User: My starting design is a 78-residue minibinder against FLYWCH-type zinc finger-containing protein 1-like from Stegodyphus dumicola, possibly just one domain of it. How does it sit?

Target: MPLHYIISQKNRKQLMVKGYIYNFERASAEKSIWKCVEYFTCKCKGRIHTQDDNIILEKSHGHPPNAGKITAKEIMSSIKERAVTTQESTHSLAAVGTIGLPCAVSGHIPPVENIKKIIRYARHTEKCHCIILDVLKN

Binder: SVEERIAEIVEELIEILEELGFRLVDVEVDDPDPEKGYRRVELIFFSSSGYLVAIAFTIDENENIVKMQVFVEKDEDN

Reply: The binder's helix and first strands gather around target F40, while its sheet covers the target helix bearing N114, K117, I118 and Y121. Binder D26, E28 and D30 form an acidic edge facing target R12, K73 and K80. Every structure and outcome here reflects a prediction of the interface, not a laboratory measurement.

User: What does V10->A/R39->Q/F46->R/F71->Y do to the binder?

Reply: V10 touches target F40, R39 target F24 and E25, F46 target N114, K117 and I118, and F71 target Y121 and H129. The calculation strongly disfavors this variant. No reliable pose emerges, though arginine may be unwelcome beside target K117.

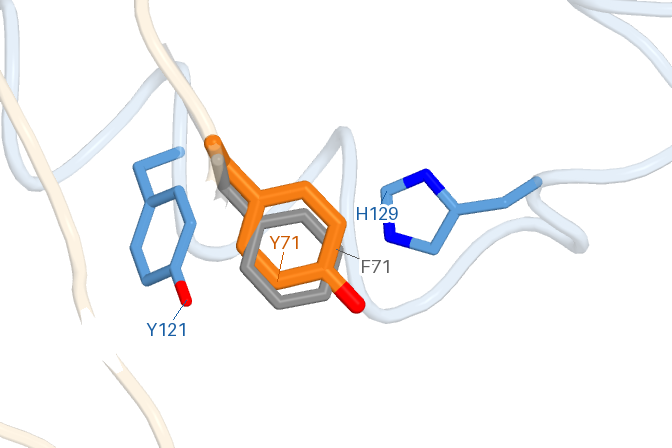
F71->Y overlaid on the earlier pose near target Y121 and H129, with the old side chain gray, the new orange and target residues blue. The close-ups each come from a single predicted structure, whose polar contacts are dashed; the discussion ignores those that don't recur across predictions.

User: And A7->R?

Reply: A7, in the helix, rests on target Y39. Predicted binding is essentially unchanged. In a shifted pose, arginine reaches target Y39, F40 and K43, but repulsion from K43 may offset the added packing.

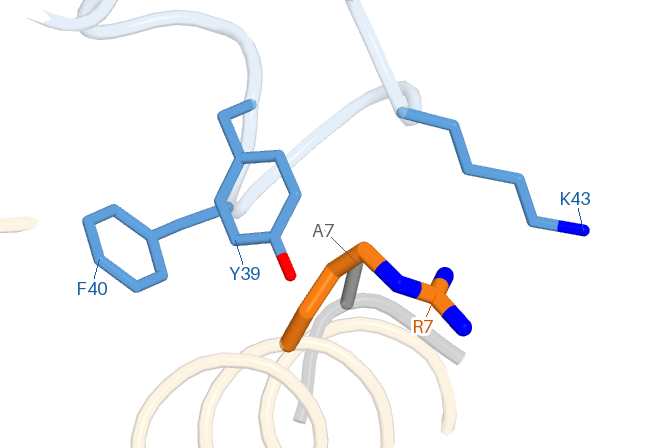
A7->R beside target Y39, F40 and K43.

User: What about E11->K/I14->L/D26->S/E28->D?

Reply: E11 pairs with target K43, D26 and E28 with target K73 and K80, and E28 also with target R12; I14 has no regular partner. The variant is predicted to diminish binding. Its placement is uncertain, but eroding the acidic edge is a plausible cause.

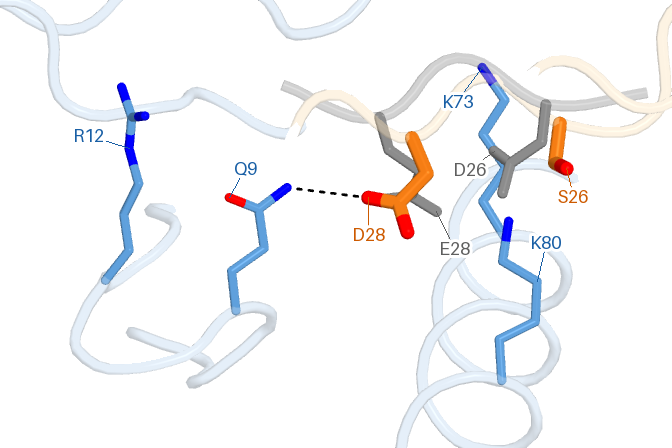
E28->D/D26->S near target R12, K73 and K80.

User: R39->E alone?

Reply: Binder R39, on the second strand, hydrogen-bonds to the backbone of target F24 and E25 and pairs with E25's carboxylate. The reversal is disfavored by the calculation. Glutamate finds target K35 instead, which probably cannot repay the loss of arginine's hydrogen bonds.

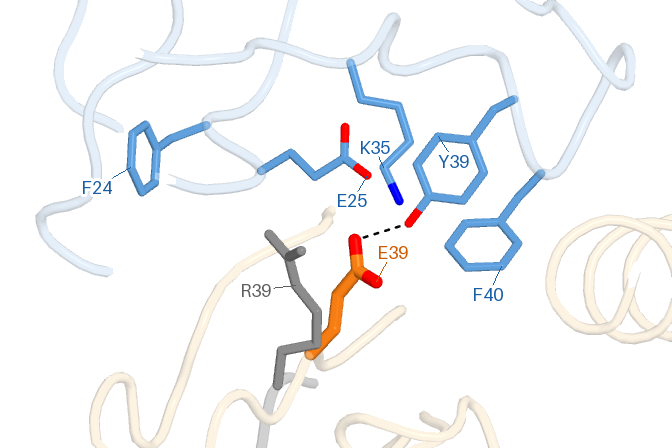
R39->E near target F24, E25 and K35.

User: How does V29->I fare?

Reply: V29, on the first strand, lies against target N23 and F40. The prediction stays about level. Isoleucine keeps both partners, so its extra carbon seems to add little.

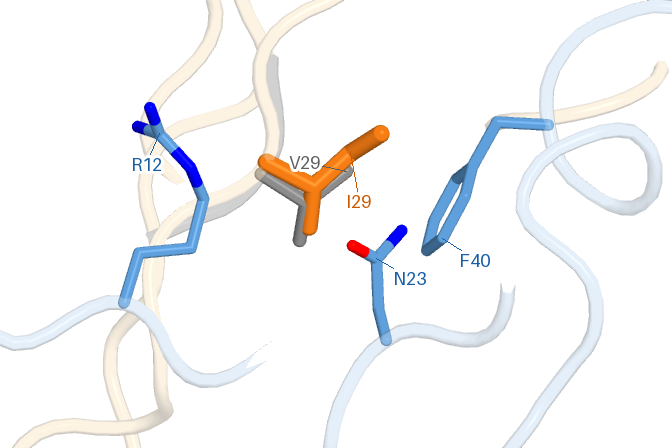
V29->I beside target N23 and F40.

User: And E11->Q/D31->E/F46->Y/E73->H?

Reply: E11 pairs with target K43, loop residue D31 nestles against target N11 to K13 and F24, F46 covers target N114, K117 and I118, and E73 grazes target R120 and H124. The calculation disfavors the set. Q11 hydrogen-bonds to target T41 and H73 meets target H124 and C128, but E31 loses target N11 and Y46 keeps only target N114. Those losses may outweigh the gains.

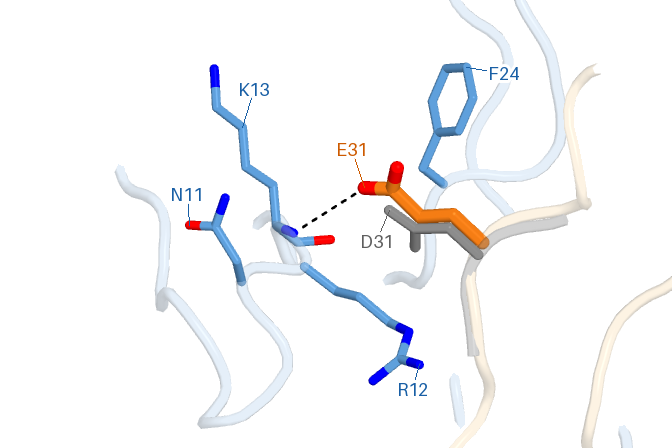
D31->E among target N11, R12, K13 and F24.

User: F46->L by itself?

Reply: F46 reaches from the second strand to target N114, K117 and I118. Computed binding hardly moves. Leucine retains the first two, suggesting that the ring is dispensable.

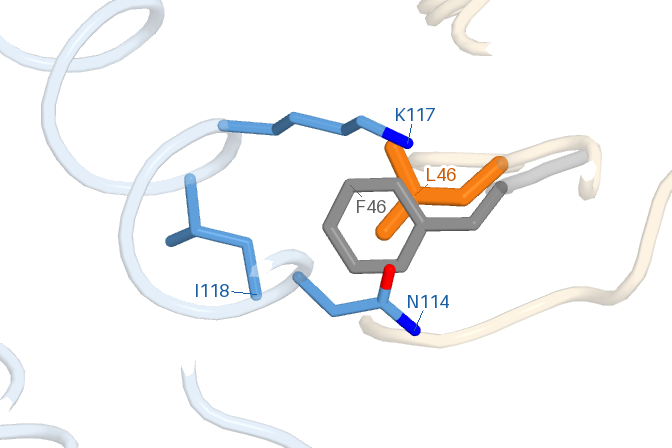
F46->L facing target N114, K117 and I118.

User: What of E8->R/R39->A/F46->Y/E73->K?

Reply: E8 brushes target K43 and E73 target R120 and H124, while R39 holds target F24 and E25, and F46 the patch around target K117. Binding is predicted to diminish sharply. There is no dependable pose; removing R39's bonds while adding positive charge near basic residues could explain the drop.

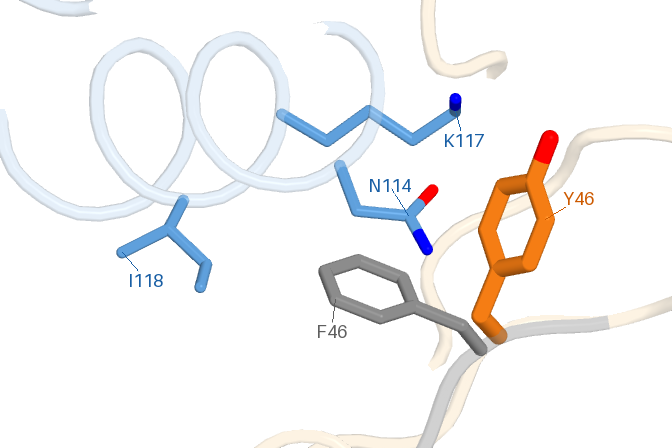
F46->Y overlaid on the earlier pose near target N114, K117 and I118.

User: And D26->R/E28->S/D30->Y/R39->G?

Reply: The three acids bridge to target R12, K73 and K80, and R39 to target E25. This variant is heavily disfavored by the calculation. It finds no clear placement, plausibly because so much charge pairing disappears at once.

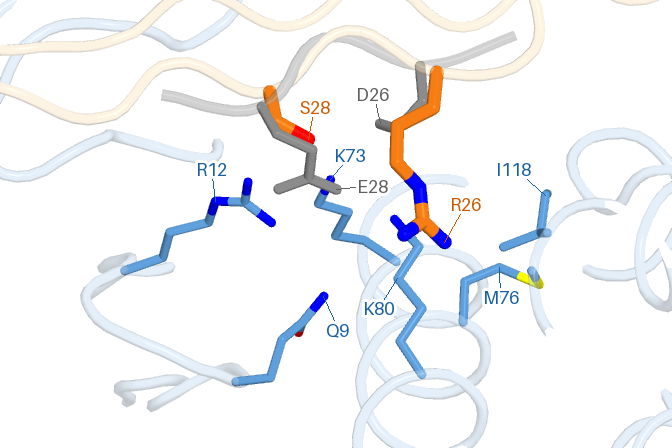
D26->R/E28->S overlaid on the earlier pose near target R12, K73 and K80.

User: How about A7->E/E28->I/F46->L/L52->I?

Reply: A7 touches target Y39, E28 pairs with target R12, K73 and K80, and F46 and L52 share target K117 and I118. The combination is predicted to diminish binding, and its pose is unresolved. Since F46->L alone is tolerated, suspicion falls on the others, perhaps the lost charge of E28.

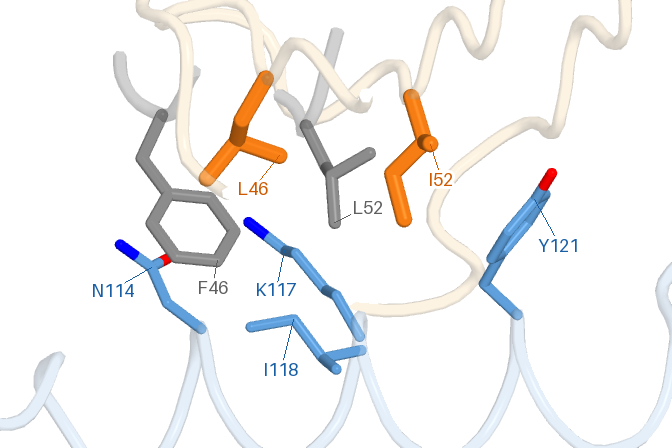
F46->L/L52->I against target N114, K117, I118 and Y121.

User: What does E3->L do?

Reply: E3, early in the helix, makes a backbone hydrogen bond to target Y39. The substitution is predicted to boost binding and becomes the running best. Leucine lies against target E25, K35 and F40, so a shorter side chain may fit this spot better, even though binder R39 loses its salt bridge.

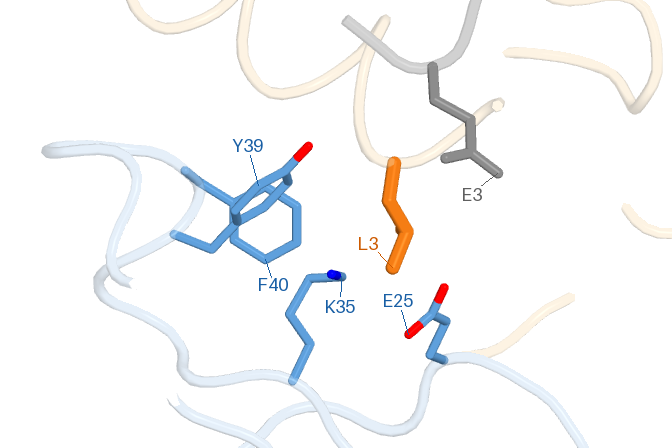
E3->L near target E25, K35, Y39 and F40, with the old binder overlaid on the new pose.

User: And E4->W/E28->N/R39->F/F71->Y on that design?

Reply: E4 skims target Y39, E28 pairs with target R12, K73 and K80, R39 bonds to target F24's backbone, and F71 touches target Y121 and T125. The calculation strongly disfavors the variant. No trustworthy pose results; losing the polar contacts of E28 and R39 may be responsible.

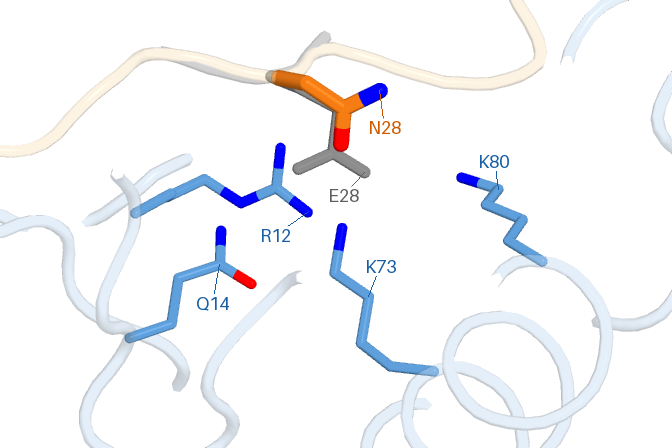
E28->N overlaid on the earlier pose near target R12, K73 and K80.

User: M68->R?

Reply: M68, on the fourth strand, has no consistent target contact. Predicted binding stays much the same. Arginine reaches target L136 and its backbone, but binder D31 leaves target F24, possibly an even trade.

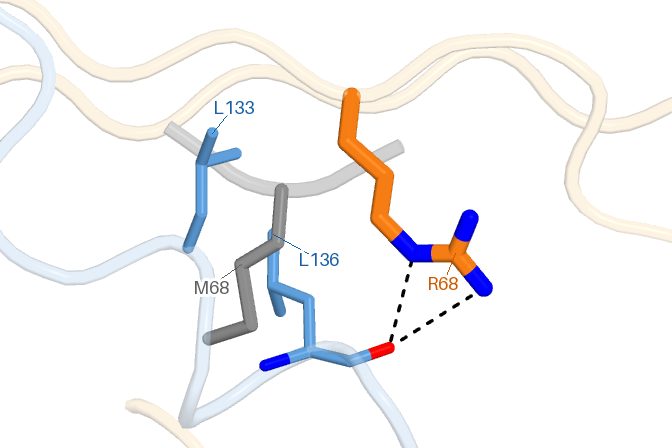
M68->R near target L133 and L136.

User: What about V29->L/D33->N/L52->H/E73->R?

Reply: V29 touches target F40, D33 grazes target N11, L52 covers target K117, I118 and Y121, and E73 meets target R120, Y121 and H124. The set is predicted to diminish binding greatly. Contacts cannot be assigned, but histidine may be too polar for its patch, and target R120 may repel arginine.

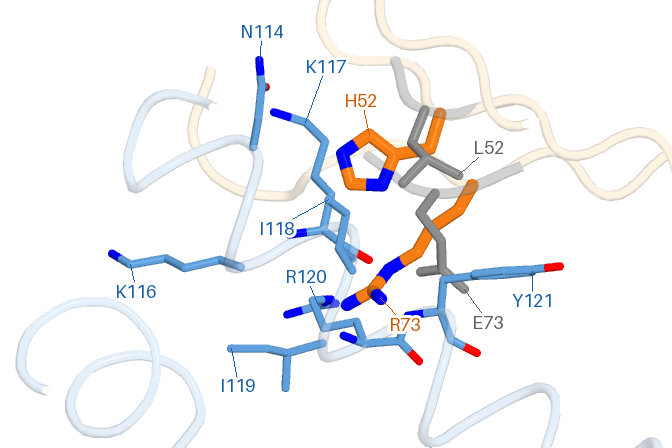
E73->R/L52->H overlaid on the earlier pose near target K117, I118, R120 and Y121.

User: And L52->F/A56->E/I65->M/M68->R?

Reply: Only L52, on the third strand, has steady partners: target K117, I118 and Y121. The calculation favors this variant, making it the running best. The pose shifts, with F52 keeping those partners, E56 hydrogen-bonding to target Y121, R68 pairing with target D134 and M65 brushing target N138. Fuller coverage of Y121 may help, though no single substitution can take the credit.

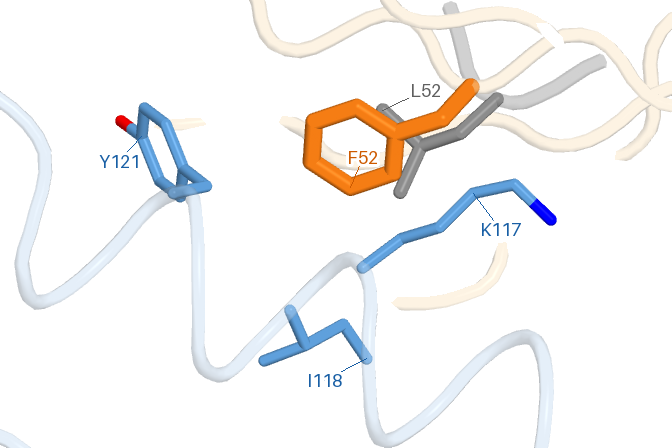
L52->F against target K117, I118 and Y121.

User: From there, L3->D/E11->K/F46->I/E73->Q?

Reply: L3 touches target E25, K35 and F40, E11 pairs with target K43, F46 covers target N114, K117 and I118, and E73 meets target K117 and R120. Together the substitutions are predicted to boost binding, and all join the running best. D3 pairs with target K35 and lies against target Y39 and F40, despite the nearby charge of target E25. Q73 bonds to target K117's backbone, I46 keeps only target N114, and K11 has no lasting partner. The new polar contacts may outweigh the losses.

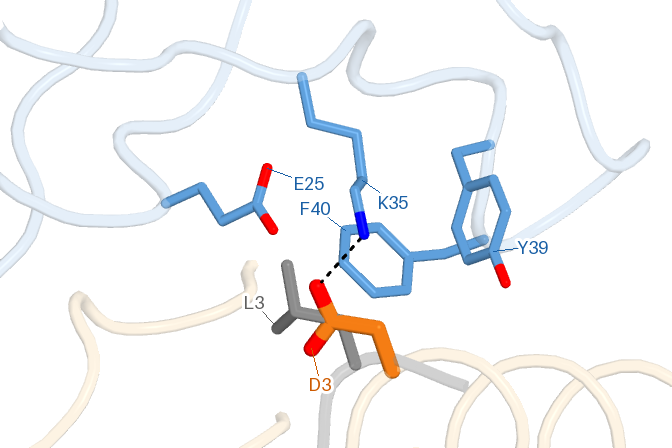
L3->D among target E25, K35, Y39 and F40.

User: What does D3->E do?

Reply: D3 bridges to target K35 and rests on target Y39 and F40. The substitution is strongly disfavored by the calculation. Glutamate keeps K35 and F40 but loses Y39, the pose shifts, and binder E28 separates from target K73 and K80. With charge unchanged, the extra length probably disturbs the fit.

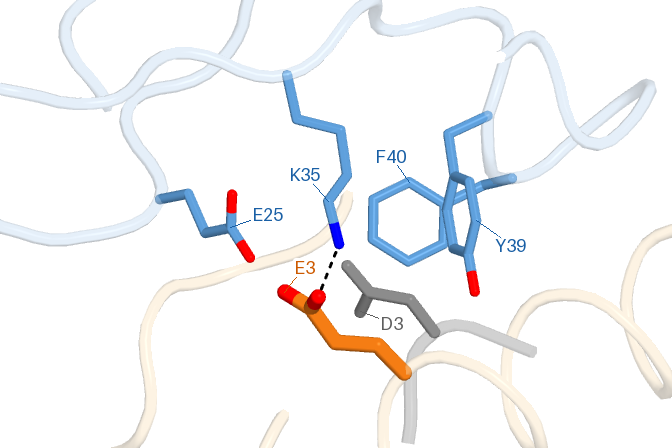
D3->E among target E25, K35, Y39 and F40.

User: And D26->N/E42->P/F52->L/Q73->E?

Reply: D26 pairs with target K80, E42 links target R12 and Y121, F52 covers target K117, I118 and Y121, and Q73 bonds to target K117. Binding is predicted to diminish steeply, with no settled pose. Proline may disrupt the second strand, although its effect is not isolated.

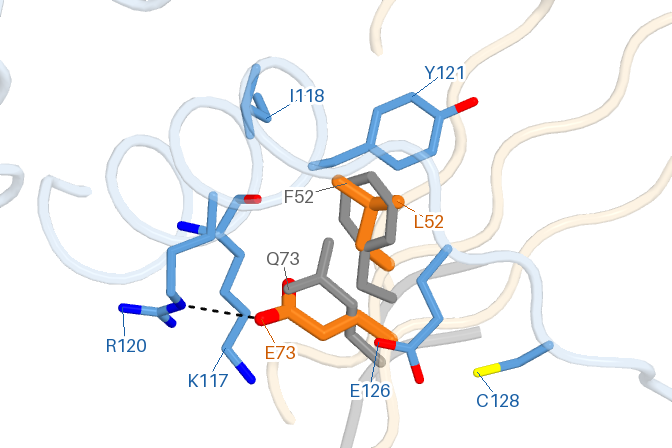
F52->L/Q73->E near target K117, I118, R120 and Y121.

User: Which design is best overall?

Reply: The one carrying E3->D/E11->K/F46->I/L52->F/A56->E/I65->M/M68->R/E73->Q. The calculation favors it far above the start and models its interface confidently.

Sequence: SVDERIAEIVKELIEILEELGFRLVDVEVDDPDPEKGYRRVELIFISSSGYFVAIEFTIDENENMVKRQVFVQKDEDN

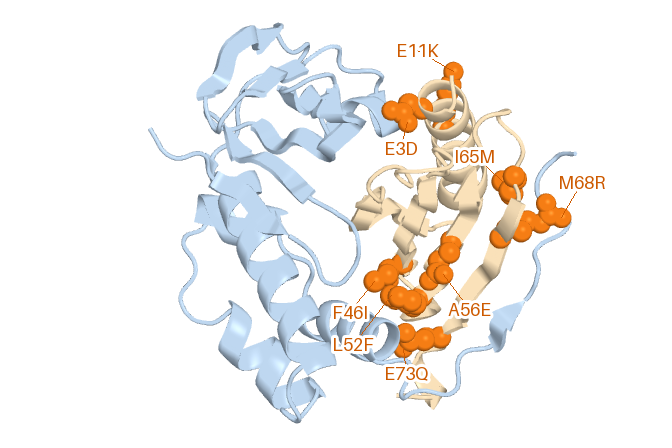
The whole final complex, with the target pale blue, the binder pale orange and side chains that differ from the start as orange spheres.

User: What does this target want from a binder?

Reply: The predictions favor close packing on target F40 and Y121. Binder D3, I6, A7 and V29 surround F40, and position 3 does much better with aspartate than with the longer glutamate. Binder I44, F52, A54 and F71 offer Y121 a nonpolar surface, while E42 and E56 hydrogen-bond to it.

They also favor acids at binder positions 26, 28, 30 and 31, facing target R12, K13, K73 and K80, and arginine at binder position 39 for target F24's backbone. Binder position 46 needs no aromatic ring.

They argue against glutamate at binder positions 3 and 39. Stripping the acidic edge, placing positive charge at binder position 73 and putting proline in the sheet also look unfavorable, though that evidence comes only from combined substitutions.